Engineer: The target is a bacterial DUF4911 domain-containing protein, and the site is a mostly helical surface with an adjoining strand and loops. The binder is an antibody Fv.

Target sequence: MKTTTEYYRINRREISFLRFIFEAYDGLAVISTVDAKQGIISVTTAPGCRQETETILKGLKDEIMIEKVDFLSPEGYELNL

Starting design: VH: EVKLHQSGAELVNPGASVKISCKAPGYTFTKDVIEWVKQRPGHGLEWIGEIYISRGLTNYNEKFKDKATFTADTSSNTAYMQLSSLTSDDSAVYYCAKYYFDYWGQGTTVTVSS VL: DIELTQSPSSMYASLGERVTITCKASQDILYFVNWFQQKPGKSPKTLIYHDDELQDGVPSRFSGSGSGQDYSLIISSLEFEDMGIYYCLQHFDSLWTFGGGTKLELK

Here is the predicted structure of the unmutated complex.
């Protein structure tokens, strides 16, 4: 079973908040900043934890704008602008 | 003009505890993150940590993990910071601020007698 | 810990002068910088968040810029009300730290 990585656009003001949330759920997922100015982040979820991560993100959509985006690997990616 | 209301100044003995309140009258902040900040006389600002009220999630600066405890009472729309085992190093002005420092409280002066 | 070094620690400037205050981080902080103003006896006031976004109600003479480890707060034309102490904050990692402050006084 492997980690999964999904990409999101959020308001860049909210990146620190989202990181705080996932750090408080110890070992669940890691938030990485892909493009700080455009608000693009990656969420890398621990093996077998995808549903927990999706539940947290779903609960946050009432509070902040979170948009899943199409994003290829770092080697061949282009930002979805 | 200050939008968060903090409890008043405290004069306390070494070894005691104090609990500082932070209230946002006029709206519900149960979905807010509250930041806590320390400012000693002649020193700069030091981040203590934060509480996300609606989920009870906390993040502490490691320096303050054994000093500060954050709680909240959503029914009274109030966040709290308790400081324990007070020493003279804890004499400072303490601020609360709403998420991302959008709004600050007026500060609470804590003076620990020597 | 990410350390922030503000320069200068204090300065004098004349009305109408362009003022630049710098904040150097011990590592790349990817634009996760806020700037605050504090007047004597008052709470800090947020001027700029996330490198270059002005807080609502902050005069347009304030601006922020930077990248990597090096960030600046700029006052394009100093006004009397701009005197006070200025702080930067990094929120790049889970341990947020403030700069030591820059005291700005009228010449």
């Amino acid at each position: 079973m492997k980690t999964t990585t999904e990409y999101y656009r959020i308001n860049r003001r909210e990146i620190s908040f989202l990181r705080f949330i996932f750090e408080a759920y110890d070992g669940l997922a890691v938030i990485s900043t892909v493009d700080a100015k455009q608000g693009i982040i990656s969420v890398t979820t621990a093996p077998g934890c995808r549903q927990e991560t999706e539940t947290i993100l779903k609960g946050l959509k009432d509070e902040i704008m979170i948009e899943k985006v199409d994003f290829l690997s770092p080697e061949g990616y282009e930002l979805n602008l | 003009e200050v939008k968060l209301h903090q409890s008043g100044a405290e004069l306390v003995n070494p070894g005691a505890s104090v609990k500082i309140s932070c209230k946002a009258p006029g709206y519900t902040f149960t979905k807010d993150v509250i930041e806590w900040v320390k400012q000693r006389p002649g020193h700069g600002l030091e981040w203590i940590g934060e509480i996300y009220i609606s989920r009870g999630l906390t993040n502490y600066n490691e320096k303050f993990k054994d000093k500060a405890t954050f709680t909240a009472d959503t029914s009274s729309n109030t966040a709290y910071m308790q400081l324990s085992s007070l020493t003279s190093d804890d004499s400072a002005v303490y601020y609360c601020a709403k998420y991302y420092f959008d709004y600050w409280g007026q500060g609470t002066t804590v003076t620990v007698s020597s | 810990d990410i350390e922030l070094t503000q320069s200068p620690s204090s300065m004098y400037a004349s009305l109408g002068e362009r003022v630049t205050i710098t904040c150097k981080a011990s590592q790349d902080i990817l634009y996760f910088v806020n700037w605050f103003q504090q007047k004597p006896g008052k709470s800090p006031k947020t001027l700029i968040y996330h490198d270059d976004e002005l807080q609502d109600g902050v005069p347009s003479r304030f601006s922020g810029s930077g990248s990597g480890q090096d960030y600046s707060l700029i006052i394009s034309s100093l006004e009397f009300e701009d005197m006070g102490i200025y702080y930067c904050l990094q929120h790049f990692d889970s341990l947020w730290t403030f700069g030591g402050g820059t005291k700005l006084e009228l010449k």

Analyst: Every structure and outcome here reflects how a prediction model sees the interface, with no laboratory measurement behind it. Binder residues carry HC or LC, for heavy or light chain, and are numbered sequentially along each; residues without a prefix are the target's.

Engineer: What happens with HC R55Y in CDR-H2 plus LC L30V in CDR-L1?

Analyst: The arginine grazes target Y25, G59, L60 and E63, and the leucine grazes A36. The pair is expected to hurt badly. No reliable pose emerges, and neither substitution can be blamed alone.

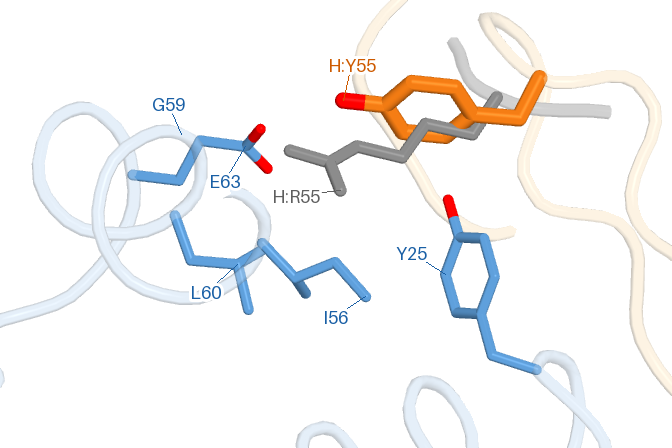
HC R55Y is overlaid on the parent's pose near Y25, G59, L60 and E63, with the old side chain gray, the new orange and target residues blue. Each close-up shows one of several predicted models, with close polar atoms joined by dashes; the text goes by what most predictions agree on, which may be fewer bonds.

Engineer: And HC K31P, in CDR-H1?

Analyst: The lysine rests against target E63. Proline is expected to hurt greatly. The complex becomes uncertain, perhaps because proline constrains the loop's backbone.

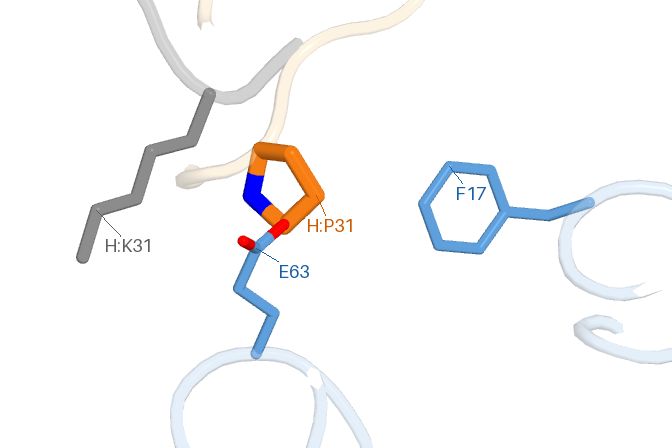
HC K31P is overlaid on the parent's pose beside target F17 and E63.

Engineer: What about LC Y49D in the framework with LC D93H in CDR-L3?

Analyst: The tyrosine lies against target R13, while the aspartate only brushes R19. This step is expected to hurt severely, leaving no dependable pose. Lost aromatic packing may contribute, but the two effects cannot be separated.

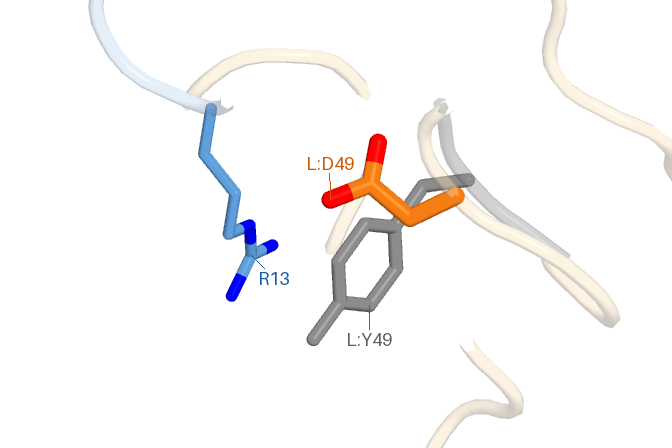
LC Y49D is overlaid on the parent's pose beside target R13.

Engineer: How does HC Y100L fare, in CDR-H3?

Analyst: This tyrosine also packs against target R13. Leucine is expected to help greatly, and the variant becomes the parent, the design that later steps build on. Leucine hardly reaches R13, but HC Y99 gains packing against S16 and LC E53 a salt bridge to R13, while LC H91 loses its backbone hydrogen bond to R19. The smaller residue may let its neighbors settle closer.

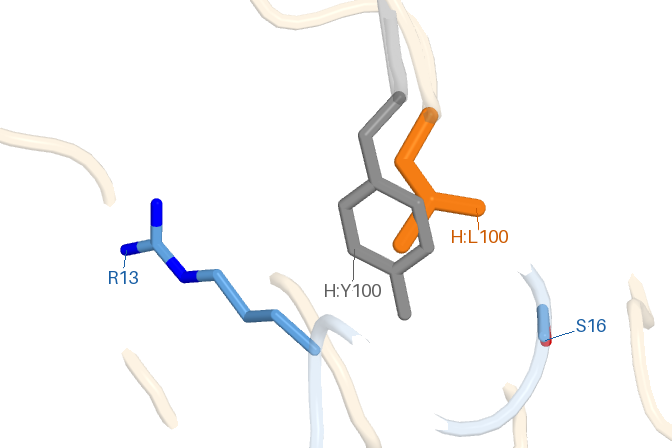
HC Y100L is shown with target R13 and S16.

Engineer: And HC L100W, at the same position?

Analyst: Trading leucine's light touch on target R13 for tryptophan is expected to hurt a great deal. Tryptophan hydrogen-bonds to R13's backbone and the LC H91 bond returns, but HC Y99 loses its S16 packing and its hydrogen bonds to the backbones of R13 and F17. The bulky ring probably displaces that neighbor.

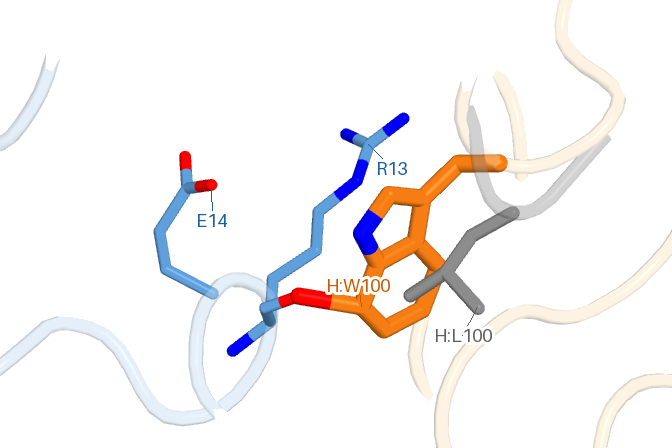
HC L100W is shown with target R13 and E14.

Engineer: What if HC R55Y is paired with LC Y49A?

Analyst: The arginine skims the patch around target E63, and the tyrosine covers R13. Together the substitutions are expected to hurt. Neither new residue holds a steady contact, and two salt bridges vanish, LC D51 to K37 and LC E53 to R13. Those losses plausibly matter, though either substitution could be responsible.

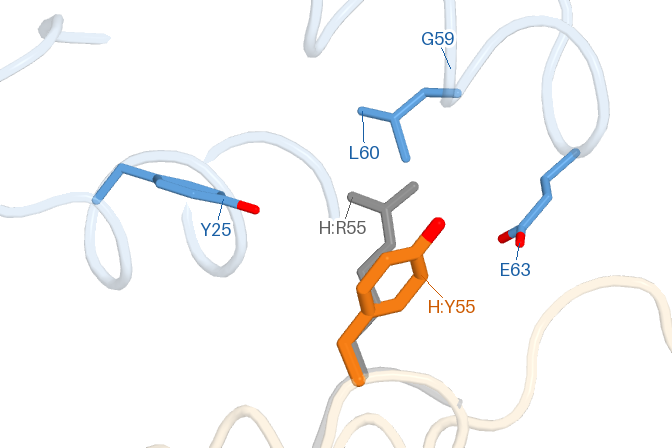
HC R55Y is shown with target Y25, G59, L60 and E63.

Engineer: What about HC L100A?

Analyst: Leucine only brushes target R13. Alanine is expected to hurt sharply. It has no steady contact, and HC Y99 loses its S16 packing, although HC R55, LC E53 and LC H91 gain contacts. Of the four residues tried here, only leucine supports that packing, which suggests an intermediate size positions HC Y99 best.

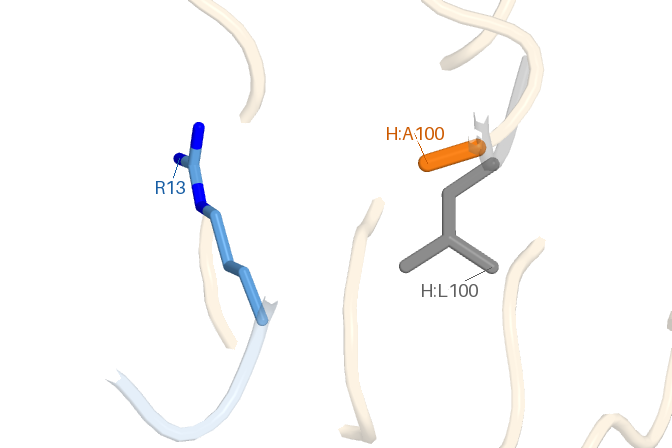
HC L100A is shown with target R13.

Engineer: And LC D52R, in CDR-L2?

Analyst: The aspartate forms salt bridges with target R12 and K37. Reversing its charge is expected to hurt badly. The pose is unresolved, probably because arginine repels both former partners.

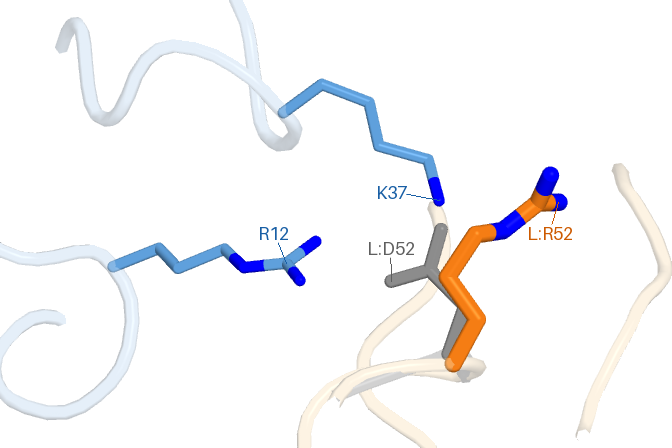
LC D52R is overlaid on the parent's pose near target R12 and K37.

Engineer: What does LC S94D do in CDR-L3?

Analyst: In the parent, serine hydrogen-bonds to target E23. Aspartate is expected to hurt severely. No trustworthy pose results; a likely cause is replacing a hydrogen-bond donor with a negative charge beside glutamate.

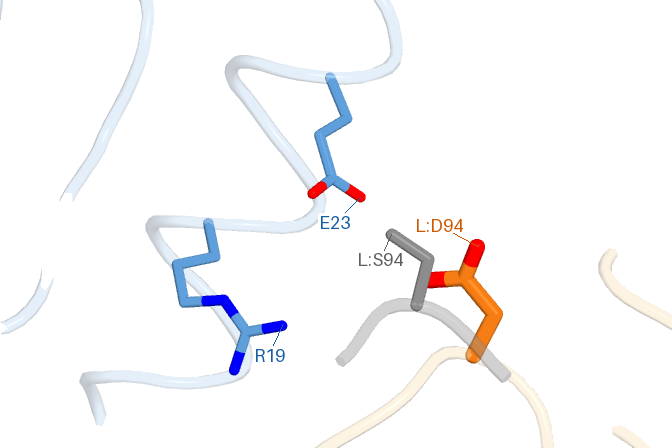
LC S94D is shown with target R19 and E23.

Engineer: How about LC L30D?

Analyst: In this parent, leucine sits against target T33. The substitution is expected to make little difference and is not kept. Aspartate grazes T33 and A36, and LC H91 regains its backbone bond to R19, so hydrophobic packing here seems dispensable.

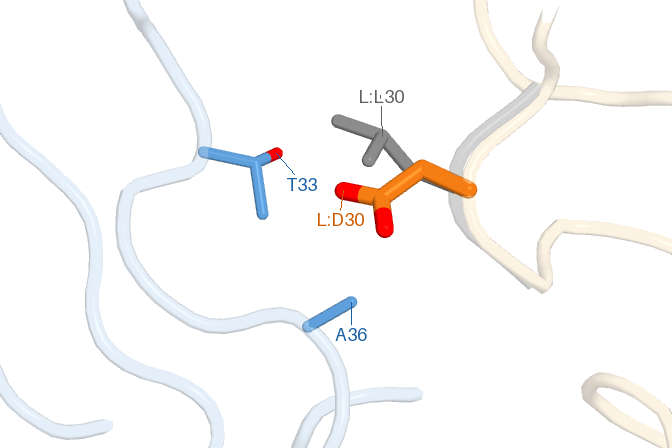
LC L30D is shown with target T33 and A36.

Engineer: And LC L30F?

Analyst: Starting from the same leucine on target T33, phenylalanine is expected to hurt greatly. The ring packs against N80 instead, and LC E53 loses its bridge to R13. Since aspartate is tolerated, the trouble may be bulk that shifts the light chain's fit.

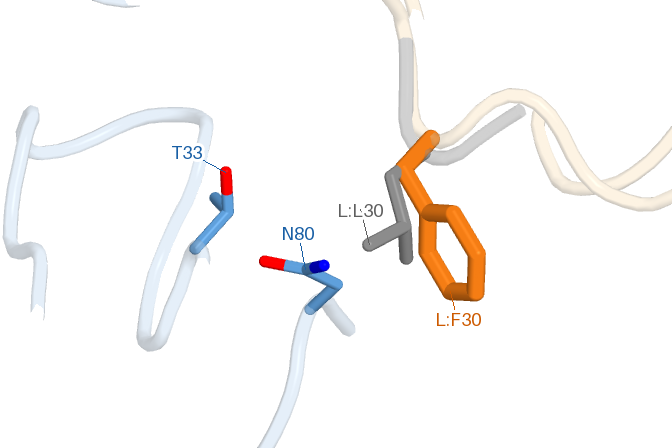
LC L30F is shown with target T33 and N80.

Engineer: What comes of HC Y52R, in CDR-H2?

Analyst: Tyrosine nestles against target F17, F20 and I21 and hydrogen-bonds to E63. Arginine is expected to hurt badly, with no reliable placement of the binder. It could in principle pair with E63, but probably cannot replace a ring on that hydrophobic patch.

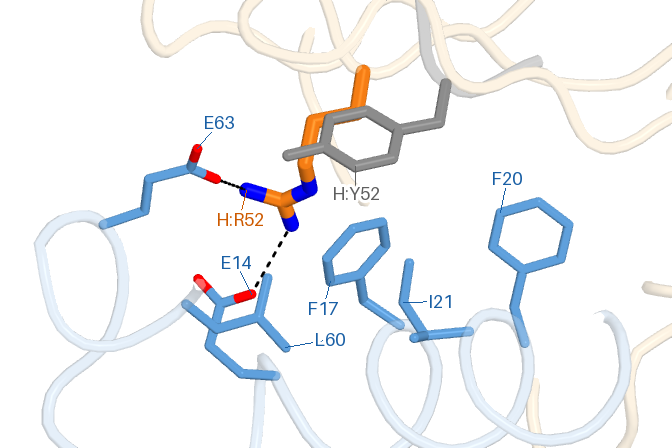
HC Y52R is shown with target F17, F20, I21 and E63.

Engineer: And LC D51T, in CDR-L2?

Analyst: This aspartate pairs with target K37. The step is expected to hurt a great deal. The pose becomes uncertain, plausibly because neutral threonine cannot keep the salt bridge.

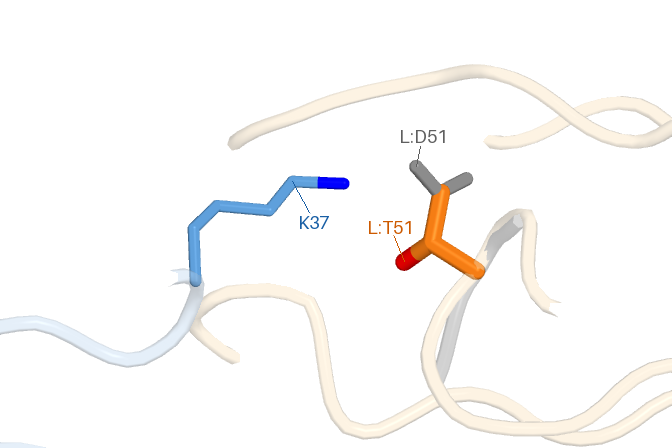
LC D51T is overlaid on the parent's pose beside target K37.

Engineer: What about LC Y31S in CDR-L1 together with LC D52E?

Analyst: The tyrosine leans on target K37, and the aspartate bridges R12 and K37. The combination is expected to hurt severely. Although the charge is preserved, no dependable pose remains. Lost packing, the longer acid or both could explain it.

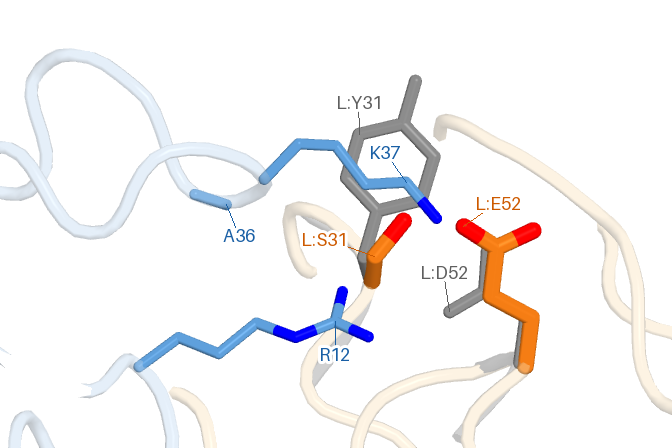
LC Y31S and LC D52E are overlaid on the parent's pose near target R12, A36 and K37.

Engineer: How does HC N59W fare, in CDR-H2?

Analyst: Asparagine lies against target F20. Tryptophan is expected to hurt sharply, and its contacts are unresolved. With several heavy-chain residues already around F20, there may be no room for it.

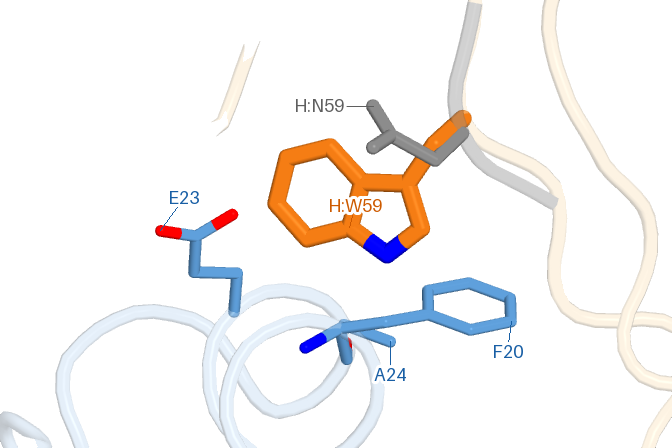
HC N59W is overlaid on the parent's pose near target F20, E23 and A24.

Engineer: And LC E53D in CDR-L2 with LC D93T?

Analyst: The glutamate bridges target R12 and R13, and the aspartate brushes R19. This pair is expected to help, and both enter the parent. LC D53 keeps only the R13 bridge, while LC T93 still just grazes R19. Across the interface, HC K31 gains packing against E14 and a backbone hydrogen bond to E63, and HC R55 gains a salt bridge to E63. The whole Fv may sit better, but neither substitution earns the credit alone.

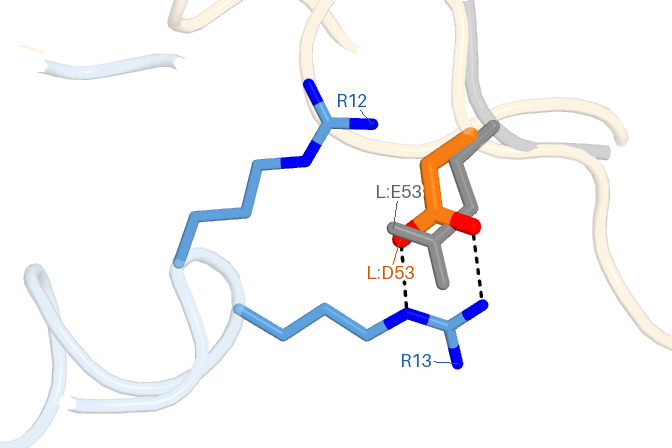
LC E53D is shown with target R12 and R13.

Engineer: What does LC F92Y do in CDR-L3?

Analyst: Phenylalanine hydrogen-bonds through its backbone to target R19. Tyrosine is expected to leave things about level, so the parent stays. The bond persists, as is reasonable for a contact that does not use the side chain.

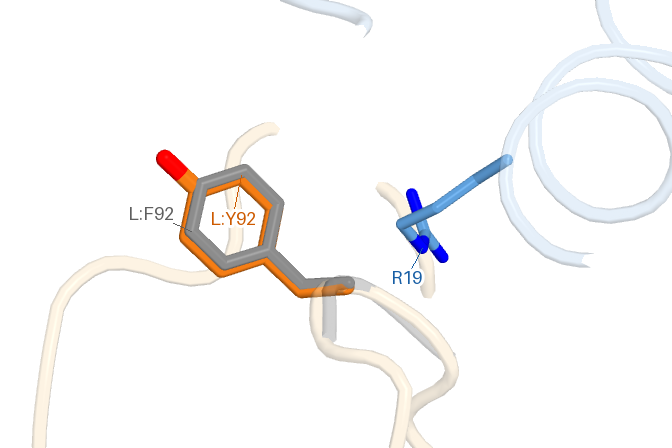
LC F92Y is shown with target R19.

Engineer: Which design comes out best overall?

Analyst: The one carrying HC Y100L, LC E53D and LC D93T. Together they are expected to help greatly relative to the start, though the interface is predicted with only moderate confidence.

Final design: VH: EVKLHQSGAELVNPGASVKISCKAPGYTFTKDVIEWVKQRPGHGLEWIGEIYISRGLTNYNEKFKDKATFTADTSSNTAYMQLSSLTSDDSAVYYCAKYLFDYWGQGTTVTVSS VL: DIELTQSPSSMYASLGERVTITCKASQDILYFVNWFQQKPGKSPKTLIYHDDDLQDGVPSRFSGSGSGQDYSLIISSLEFEDMGIYYCLQHFTSLWTFGGGTKLELK

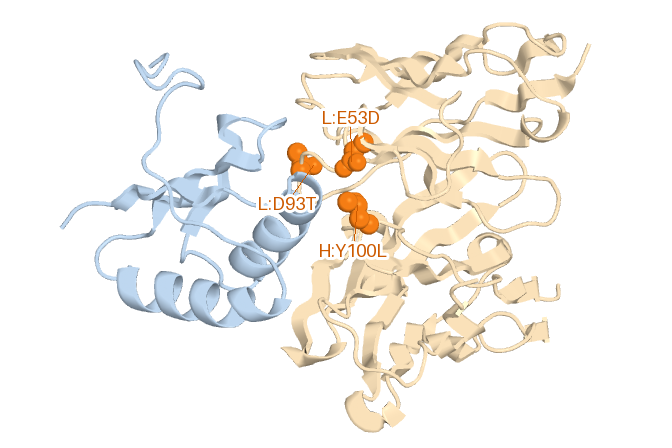
The whole final complex shows the target in pale blue and the binder in pale orange, with side chains that differ from the start as orange spheres.

Engineer: So what does this target want from a binder?

Analyst: The predictions favor acidic side chains facing target R12, R13 and K37, here aspartates at LC 51, 52 and 53. They also lean toward keeping LC Y31 and LC Y49 against those basic residues, though both are changed only in pairs. Over the hydrophobic patch of F17, F20 and I21, they favor the aromatic HC Y52, with HC Y99 against S16 and F17 and a medium-sized leucine beside it at HC 100. At the acidic edges, they favor keeping HC K31 near E14 and E63, and a small hydrogen-bond donor at LC 94 near E23.

They disfavor like charges facing each other, removing the charge at LC 51, proline at HC 31, alanine at HC 100, and bulky rings at HC 59, HC 100 or LC 30.